Student: The target is an acyl carrier protein from Campylobacterales, possibly just one domain of it: MEIGEFEKLLKQAGLTKKEFANLTGMNYNSVVNWGTKNTYAQWVEPFLTAYIKAKKYDELIKSVKSAV

The starting binder is a nanobody: DVQLQESGGGSVQAGGSLTLSCTASGLVSRIVMMGWYRQAPGKERELIATILVRGIIVYKDSVQGRFIITRDNTGDNTKSTVTLQMNRLKPEDTAVYYCNTGSSDSDKPTWGQGTRVTVSS

Here is the predicted structure of the unmutated complex.
Amino acid sequence: MEIGEFEKLLKQAGLTKKEFANLTGMNYNSVVNWGTKNTYAQWVEPFLTAYIKAKKYDELIKSVKSAV
Amino acid sequence: DVQLQESGGGSVQAGGSLTLSCTASGLVSRIVMMGWYRQAPGKERELIATILVRGIIVYKDSVQGRFIITRDNTGDNTKSTVTLQMNRLKPEDTAVYYCNTGSSDSDKPTWGQGTRVTVSS
């Protein structure tokens, strides 16, 4: 994962670093240190990519239900 | 460490159904995602279905509505089982299916050994 890609994915997911830490059960300081050290766990990119897709699907379903 | 044991798979005719199972043991409370990828001959491994924390589910578009992924943590705090019900199977679903887990305690995902699924026309 390249520099800044983690933060870009977080923005797309609608998550702060603190929310991401809570969601995944990680220590907040560990998440912050990824950006400082420019190192990321290999599961992070596939996790956020899947989360973003799930959020788009949920938003679509809510939009259909709200149009009633 | 998380250890995976896969089961299910086999050969069916188009339109048939199969159920894959994957049981994770060890530090299952730290699992942030668990699901299946598949790899057909000559193709890259691709995500088919995964369950994220809080029960958030993602499917590959072409299997949405045909495949159902569920996770069962009941009865045993040391095990987590994910089941993939594959319905209305097509020849293009033929592949080796790999269970995959991501854990917040590890930098690398854990992969199963692979389960072959063959769908004949």
């Amino acid at each position: 994962m390249e520099i800044g890609e983690f933060e870009k994915l977080l923005k797309q997911a609608g998550l702060t670093k603190k929310e991401f830490a809570n969601l995944t059960g990680m220590n907040y300081n560990s998440v912050v240190n990824w950006g400082t050290k420019n190192t990321y766990a290999q599961w992070v990119e596939p996790f956020l990519t899947a989360y973003i897709k799930a959020k788009k699907y949920d938003e679509l379903i809510k939009s259909v239900k709200s149009a009633v | 460490d998380v250890q995976l044991q896969e089961s299910g798979g086999g050969s069916v005719q188009a339109g048939g159904s199969l159920t894959l199972s994957c049981t994770a043991s060890g530090l299952v409370s730290r699992i942030v995602m668990m699901g299946w990828y598949r790899q057909a001959p000559g193709k890259e491994r691709e995500l088919i279905a995964t369950i994220l924390v809080r029960g958030i589910i993602v499917y590959k578009d072409s299997v949405q509505g045909r495949f159902i992924i569920t996770r069962d943590n009941t009865g045993d705090n040391t095990k987590s089982t994910v089941t993939l019900q594959m319905n209305r199977l097509k020849p293009e679903d033929t592949a080796v299916y790999y269970c995959n887990t991501g854990s917040s305690d590890s930098d690398k995902p854990t992969w199963g050994q692979g389960t072959r699924v063959t769908v004949s026309s």

How does it sit?

Tutor: The structures are computed, and so is every judgement that binding rises, falls or holds; nothing is measured. Numbering runs sequentially along each chain, not by an antibody scheme.

Binder V32 and M33 in CDR1 rest against target W43 and F47. In CDR2, binder L52, V53, I56 and V58 cover a largely hydrophobic helical surface including target L23, F47, A50 and Y51. Binder Y59 hydrogen-bonds through its backbone to target K53, which also forms a salt bridge with framework D61. CDR3 lies along target M26, Q42 and W43. Each variant is compared with the template, the best design so far.

Student: Is R30H+V32S+V58L likely to make the binder stickier?

Tutor: No, likely less sticky. In the template, binder R30 hydrogen-bonds to the target's G25 backbone, V32 touches target T24, W43 and F47, and V58 meets target A50, K53 and A54. The variant has no reliable pose. Serine may suit that hydrophobic patch poorly, but no edit can be singled out.

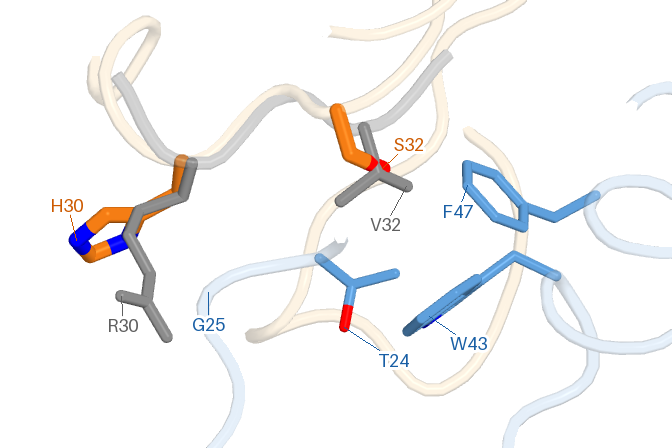
V32S and R30H laid onto the earlier pose near target T24, G25, W43 and F47, with old side chains gray, new ones orange and target residues blue. The close-ups each come from a single predicted structure, whose polar contacts are dashed; the discussion ignores those that don't recur across predictions.

Student: Is S103A+S104R worse at binding than the template?

Tutor: No, it's predicted to be better, and becomes the template. In CDR3, A103 keeps the backbone hydrogen bond to target W43. S104 touched only target M26, while the longer arginine also reaches G25 and hydrogen-bonds to its backbone. That may help, though the edits arrive together.

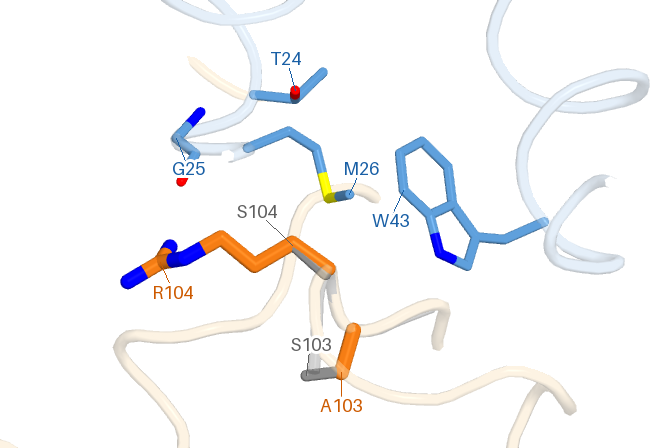
S104R and S103A beside target T24, G25, M26 and W43.

Student: Is R104E a poorer binder?

Tutor: Yes, much poorer in the prediction. Arginine lay against target G25 and M26, and with glutamate no dependable pose emerges. Plausibly, a negative charge is unwelcome beside the backbone carbonyls of that loop.

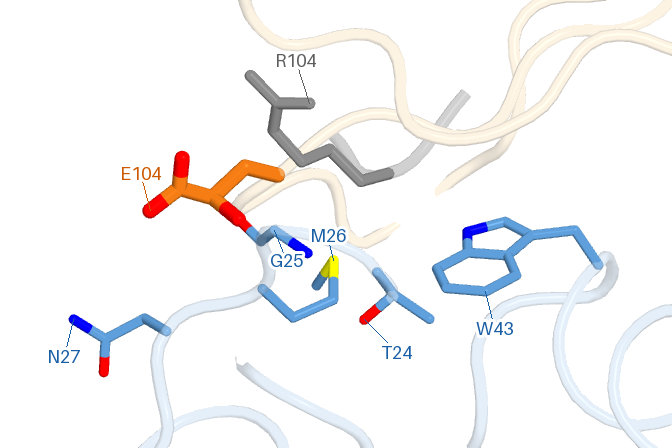
R104E near target T24, G25, M26, N27 and W43.

Student: What's the binding outcome of T50V+G102L+R104K?

Tutor: A large predicted reduction. Binder T50 only grazed target A50, and binder G102 only grazed target W43. Lysine keeps the charge at 104, yet the variant's placement is uncertain. Leucine may crowd a spot where glycine fitted, but the edits aren't separated.

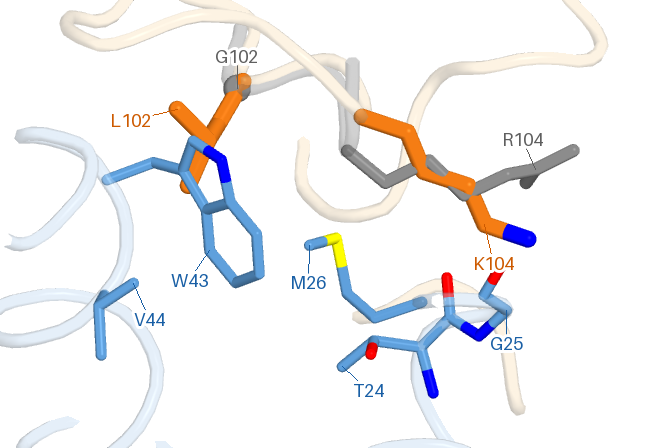
R104K and G102L laid onto the earlier pose near target T24, G25, M26, W43 and V44.

Student: Is L52P+V53W+P109M a stronger binder, a weaker one, or no change?

Tutor: Weaker, as modelled, and without a trustworthy pose. Binder L52 covered target F47, A50 and Y51, V53 met target L23 and F47, and P109 touched target Q42. Proline might distort CDR2, or tryptophan overfill its space. This says little about methionine itself.

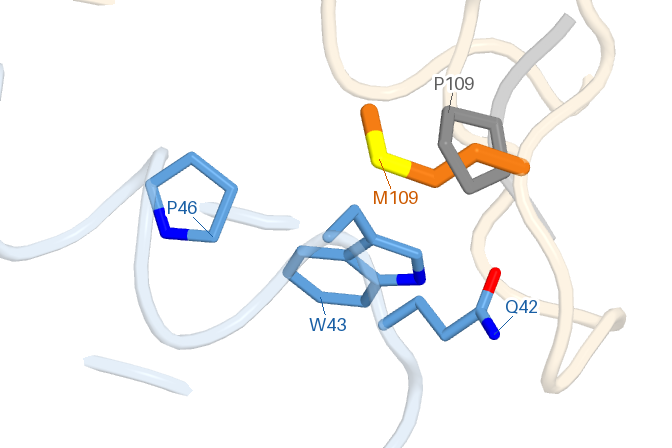
P109M near target Q42, W43 and P46.

Student: Is P109F favourable or unfavourable for binding?

Tutor: Strongly favourable by prediction, so it joins the template. Proline touched only target Q42. Phenylalanine spreads across Q42, W43 and P46, and its backbone hydrogen-bonds to Q42. The gain probably comes from covering those rings and freeing a backbone NH, which proline lacks. Binder K108 also settles against target Q42, and binder Y59 regains its bond to target K53.

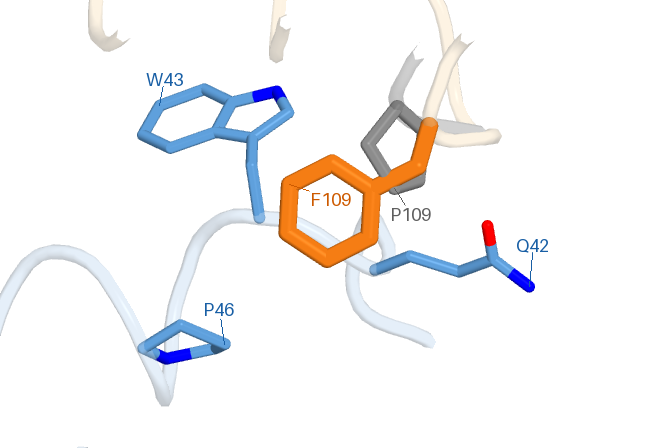
P109F beside target Q42, W43 and P46.

Student: Would T50S+S106I+F109P make it stickier?

Tutor: No, likely far less sticky. Binder 50 still only skims target A50. I106 loses the backbone bond that serine made to target W43, and P109 has no lasting target contact. Undoing the phenylalanine edit probably explains much of this, though the others may contribute.

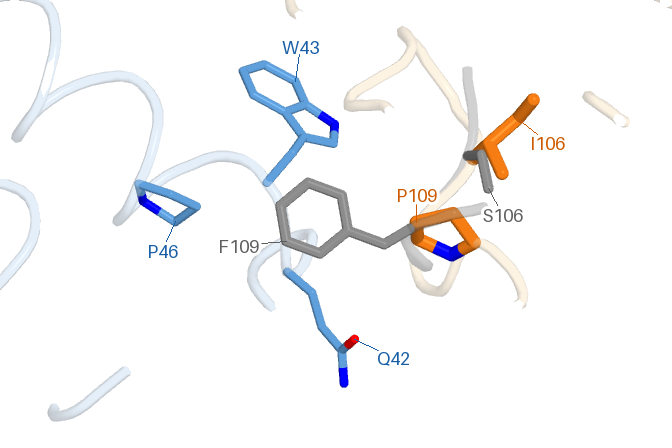
F109P and S106I near target Q42, W43 and P46.

Student: Does R104A bind worse than the template?

Tutor: No, they're predicted to be comparable, and arginine stays. Alanine keeps contact with target M26 but leaves G25, whose backbone now bonds to binder R30. So arginine seems dispensable here, and glutamate's penalty probably reflects its own chemistry more than the missing arginine.

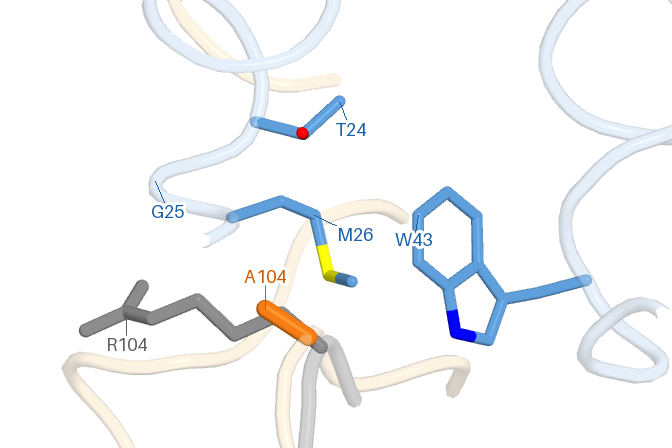
R104A near target T24, G25, M26 and W43.

Student: Is R104L+S106D+F109Y a poorer binder?

Tutor: Yes, it's expected to be poorer. L104 adds contact with target T24 and W43, D106 keeps the backbone bond to W43, and Y109 keeps phenylalanine's contacts. Elsewhere, binder Y59 loses target K53 and binder K108 loses target Q42, while binder Q64 meets target Y57. The contacts at the edited positions don't explain the drop.

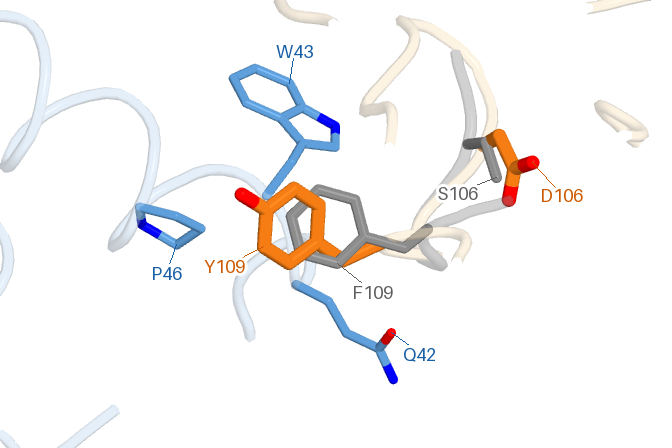
F109Y and S106D near target Q42, W43 and P46.

Student: What does S29H+R104A do to binding?

Tutor: No meaningful shift is predicted. Binder 29, in CDR1, has no persistent target contact as either residue. A104 again touches only target M26, with binder R30 bonding to target G25. The template stays.

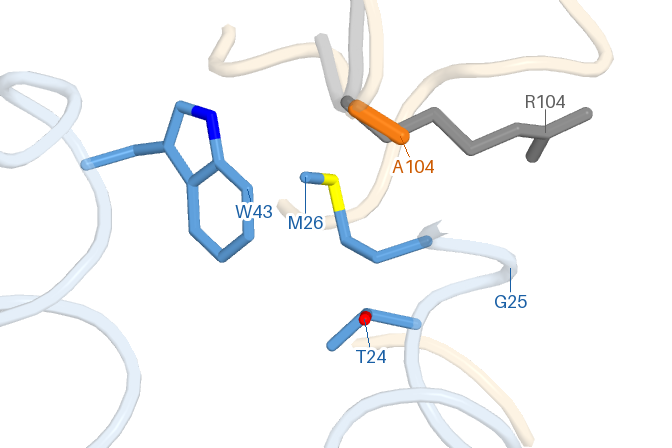
R104A near target T24, G25, M26 and W43.

Student: And S29H alone: stronger, weaker or no change?

Tutor: No change, as computed. Neither serine nor histidine engages the target steadily, which presumably explains the indifference.

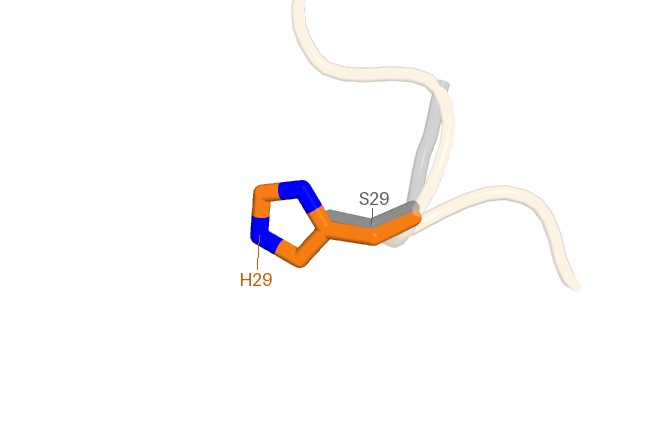
S29H, with no target residue close enough to draw.

Student: Is L52W+K108T favourable or unfavourable?

Tutor: Strongly unfavourable in the model. T108 still touches target Q42. W52 keeps target F47 and A50 but trades Y51 for W43 and P46. Meanwhile binder V32 loses target T24 and F47, and binder M33 loses target P46. The bulky ring may displace CDR1, although it isn't tested alone.

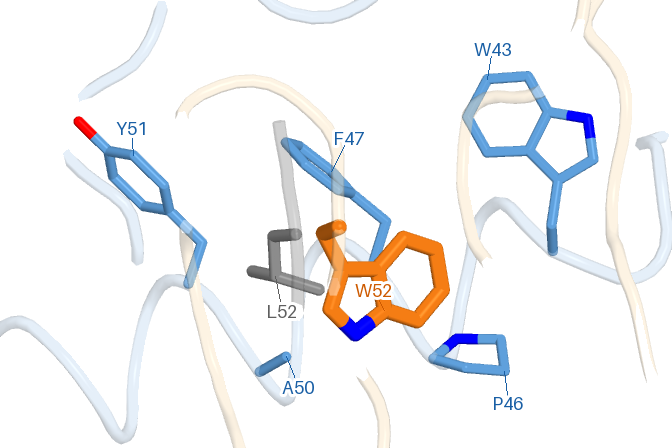
L52W among target W43, P46, F47, A50 and Y51.

Student: Is L52I likely to make the binder stickier?

Tutor: No, likely unchanged, so leucine stays. Isoleucine holds target F47 and Y51 but lets go of A50, while binder M33 picks up target W43. An aliphatic side chain of the same size apparently serves equally well.

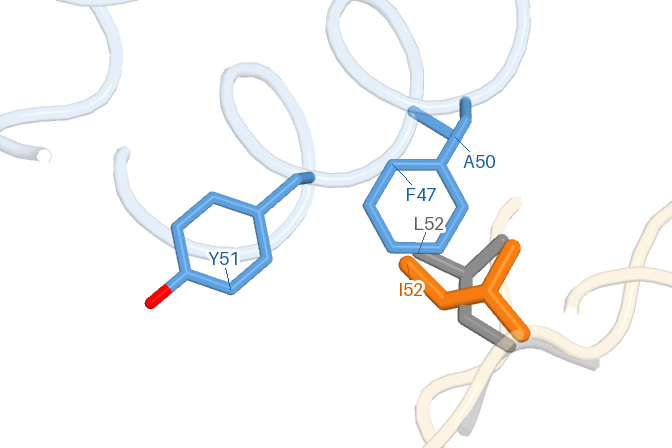
L52I beside target F47, A50 and Y51.

Student: Is S29H+A103S worse at binding?

Tutor: No, the predictions are comparable, and neither edit is kept. H29 stays clear of the target, and binder R104 gains a bond to the target's T24 backbone. Binder 103 bonds to target W43 through its backbone either way, which may be why both small residues serve.

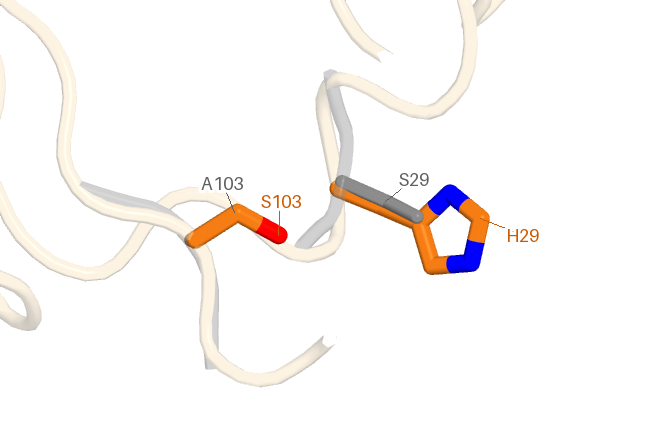
A103S and S29H, with no target residue close enough to draw.

Student: Is V53L+G55S+A103S a poorer binder?

Tutor: No, it's predicted to be a better one, and becomes the template. L53 meets target L23 and F47 as valine did, S55 stays off the target like glycine, and S103 keeps its bond to target W43. Binder M33 gains target W43, and binder R104 bonds to the target's T24 backbone. Binder R54 loses target L23, and binder S106 loses its bond to target W43.

Since A103S looked neutral before, the CDR2 edits are likelier causes. Leucine may fill the hydrophobic patch better, but the contacts don't settle it.

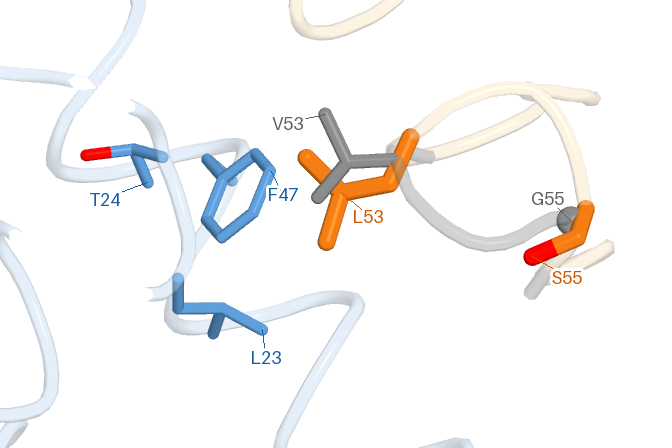
V53L and G55S near target L23, T24 and F47.

Student: What's the binding outcome of Y59D+F109L?

Tutor: A large computed reduction. D59 keeps the backbone bond to target K53. L109 keeps target Q42 and W43 but no longer reaches P46. Binder I56 loses target Y51, while binder T50 gains target A50. Leucine may cover too little, though losing the tyrosine could also matter.

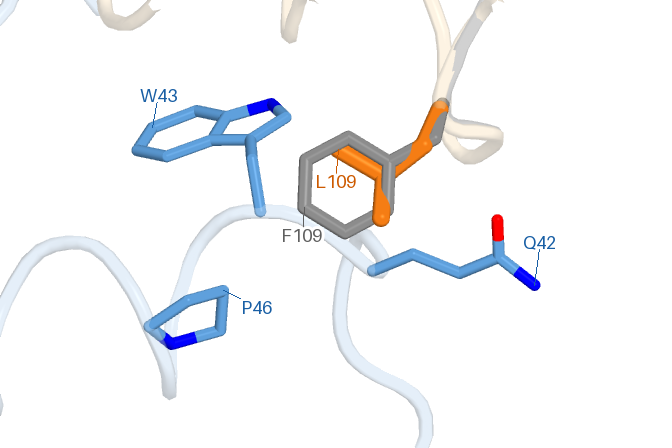
F109L near target Q42, W43 and P46.

Student: Where does K108E fall: stronger, weaker or no change?

Tutor: No change is predicted, and lysine stays. Both residues lean on target Q42, which is uncharged, so charge seems to matter little here.

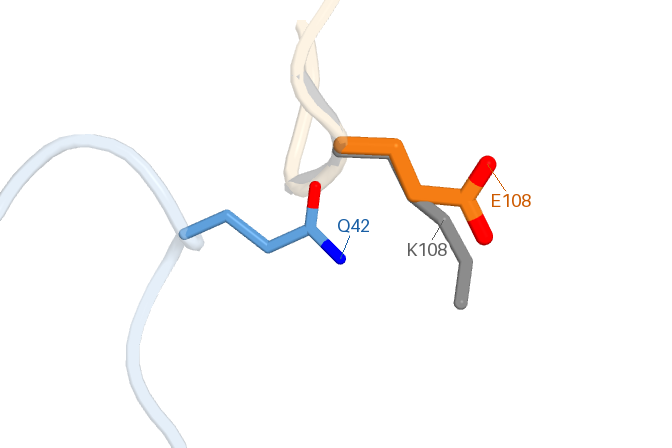
K108E beside target Q42.

Student: Which design is best overall?

Tutor: The one carrying V53L+G55S+S104R+P109F, with binder 103 back to serine. It is predicted to bind far better than the start, with a confidently modelled interface.

Its sequence is: DVQLQESGGGSVQAGGSLTLSCTASGLVSRIVMMGWYRQAPGKERELIATILLRSIIVYKDSVQGRFIITRDNTGDNTKSTVTLQMNRLKPEDTAVYYCNTGSRDSDKFTWGQGTRVTVSS

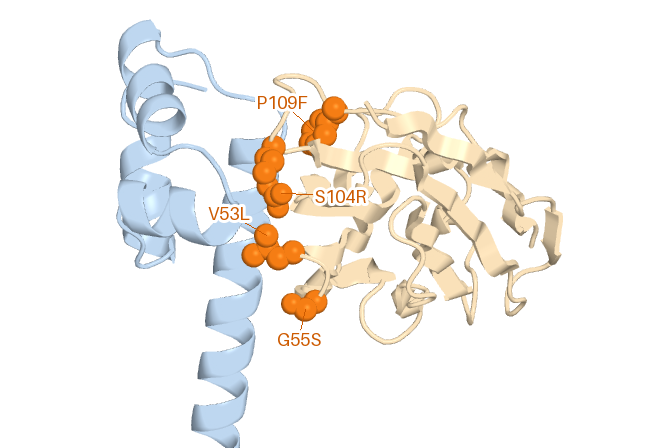
The whole final complex, with the target pale blue, the binder pale orange and side chains that differ from the start as orange spheres.

Student: So what does this target want from a binder?

Tutor: The predictions favor hydrophobic cover over target L23, W43, P46, F47, A50 and Y51, edged with hydrogen bonds. The clearest preference is phenylalanine at binder 109, lying across target Q42, W43 and P46. Binder V32, M33, I56 and V58 supply more cover, alongside leucine or isoleucine at 52 and leucine at 53, which arrived together with S55.

Around that core, the best model has backbone bonds from binder 103 to target W43, from 107 and 109 to target Q42, and from 59 to target K53, which also pairs with binder D61. Serine or alanine suits binder 103, arginine or alanine suits 104, and 29 and 108 tolerate the single edits tried.

The predictions argue against glutamate at binder 104 and proline at 109. They also counsel caution with tryptophan at 52 or 53, proline at 52, serine at 32, leucine at 102, and leucine or tyrosine at 109, though these appear only alongside other edits.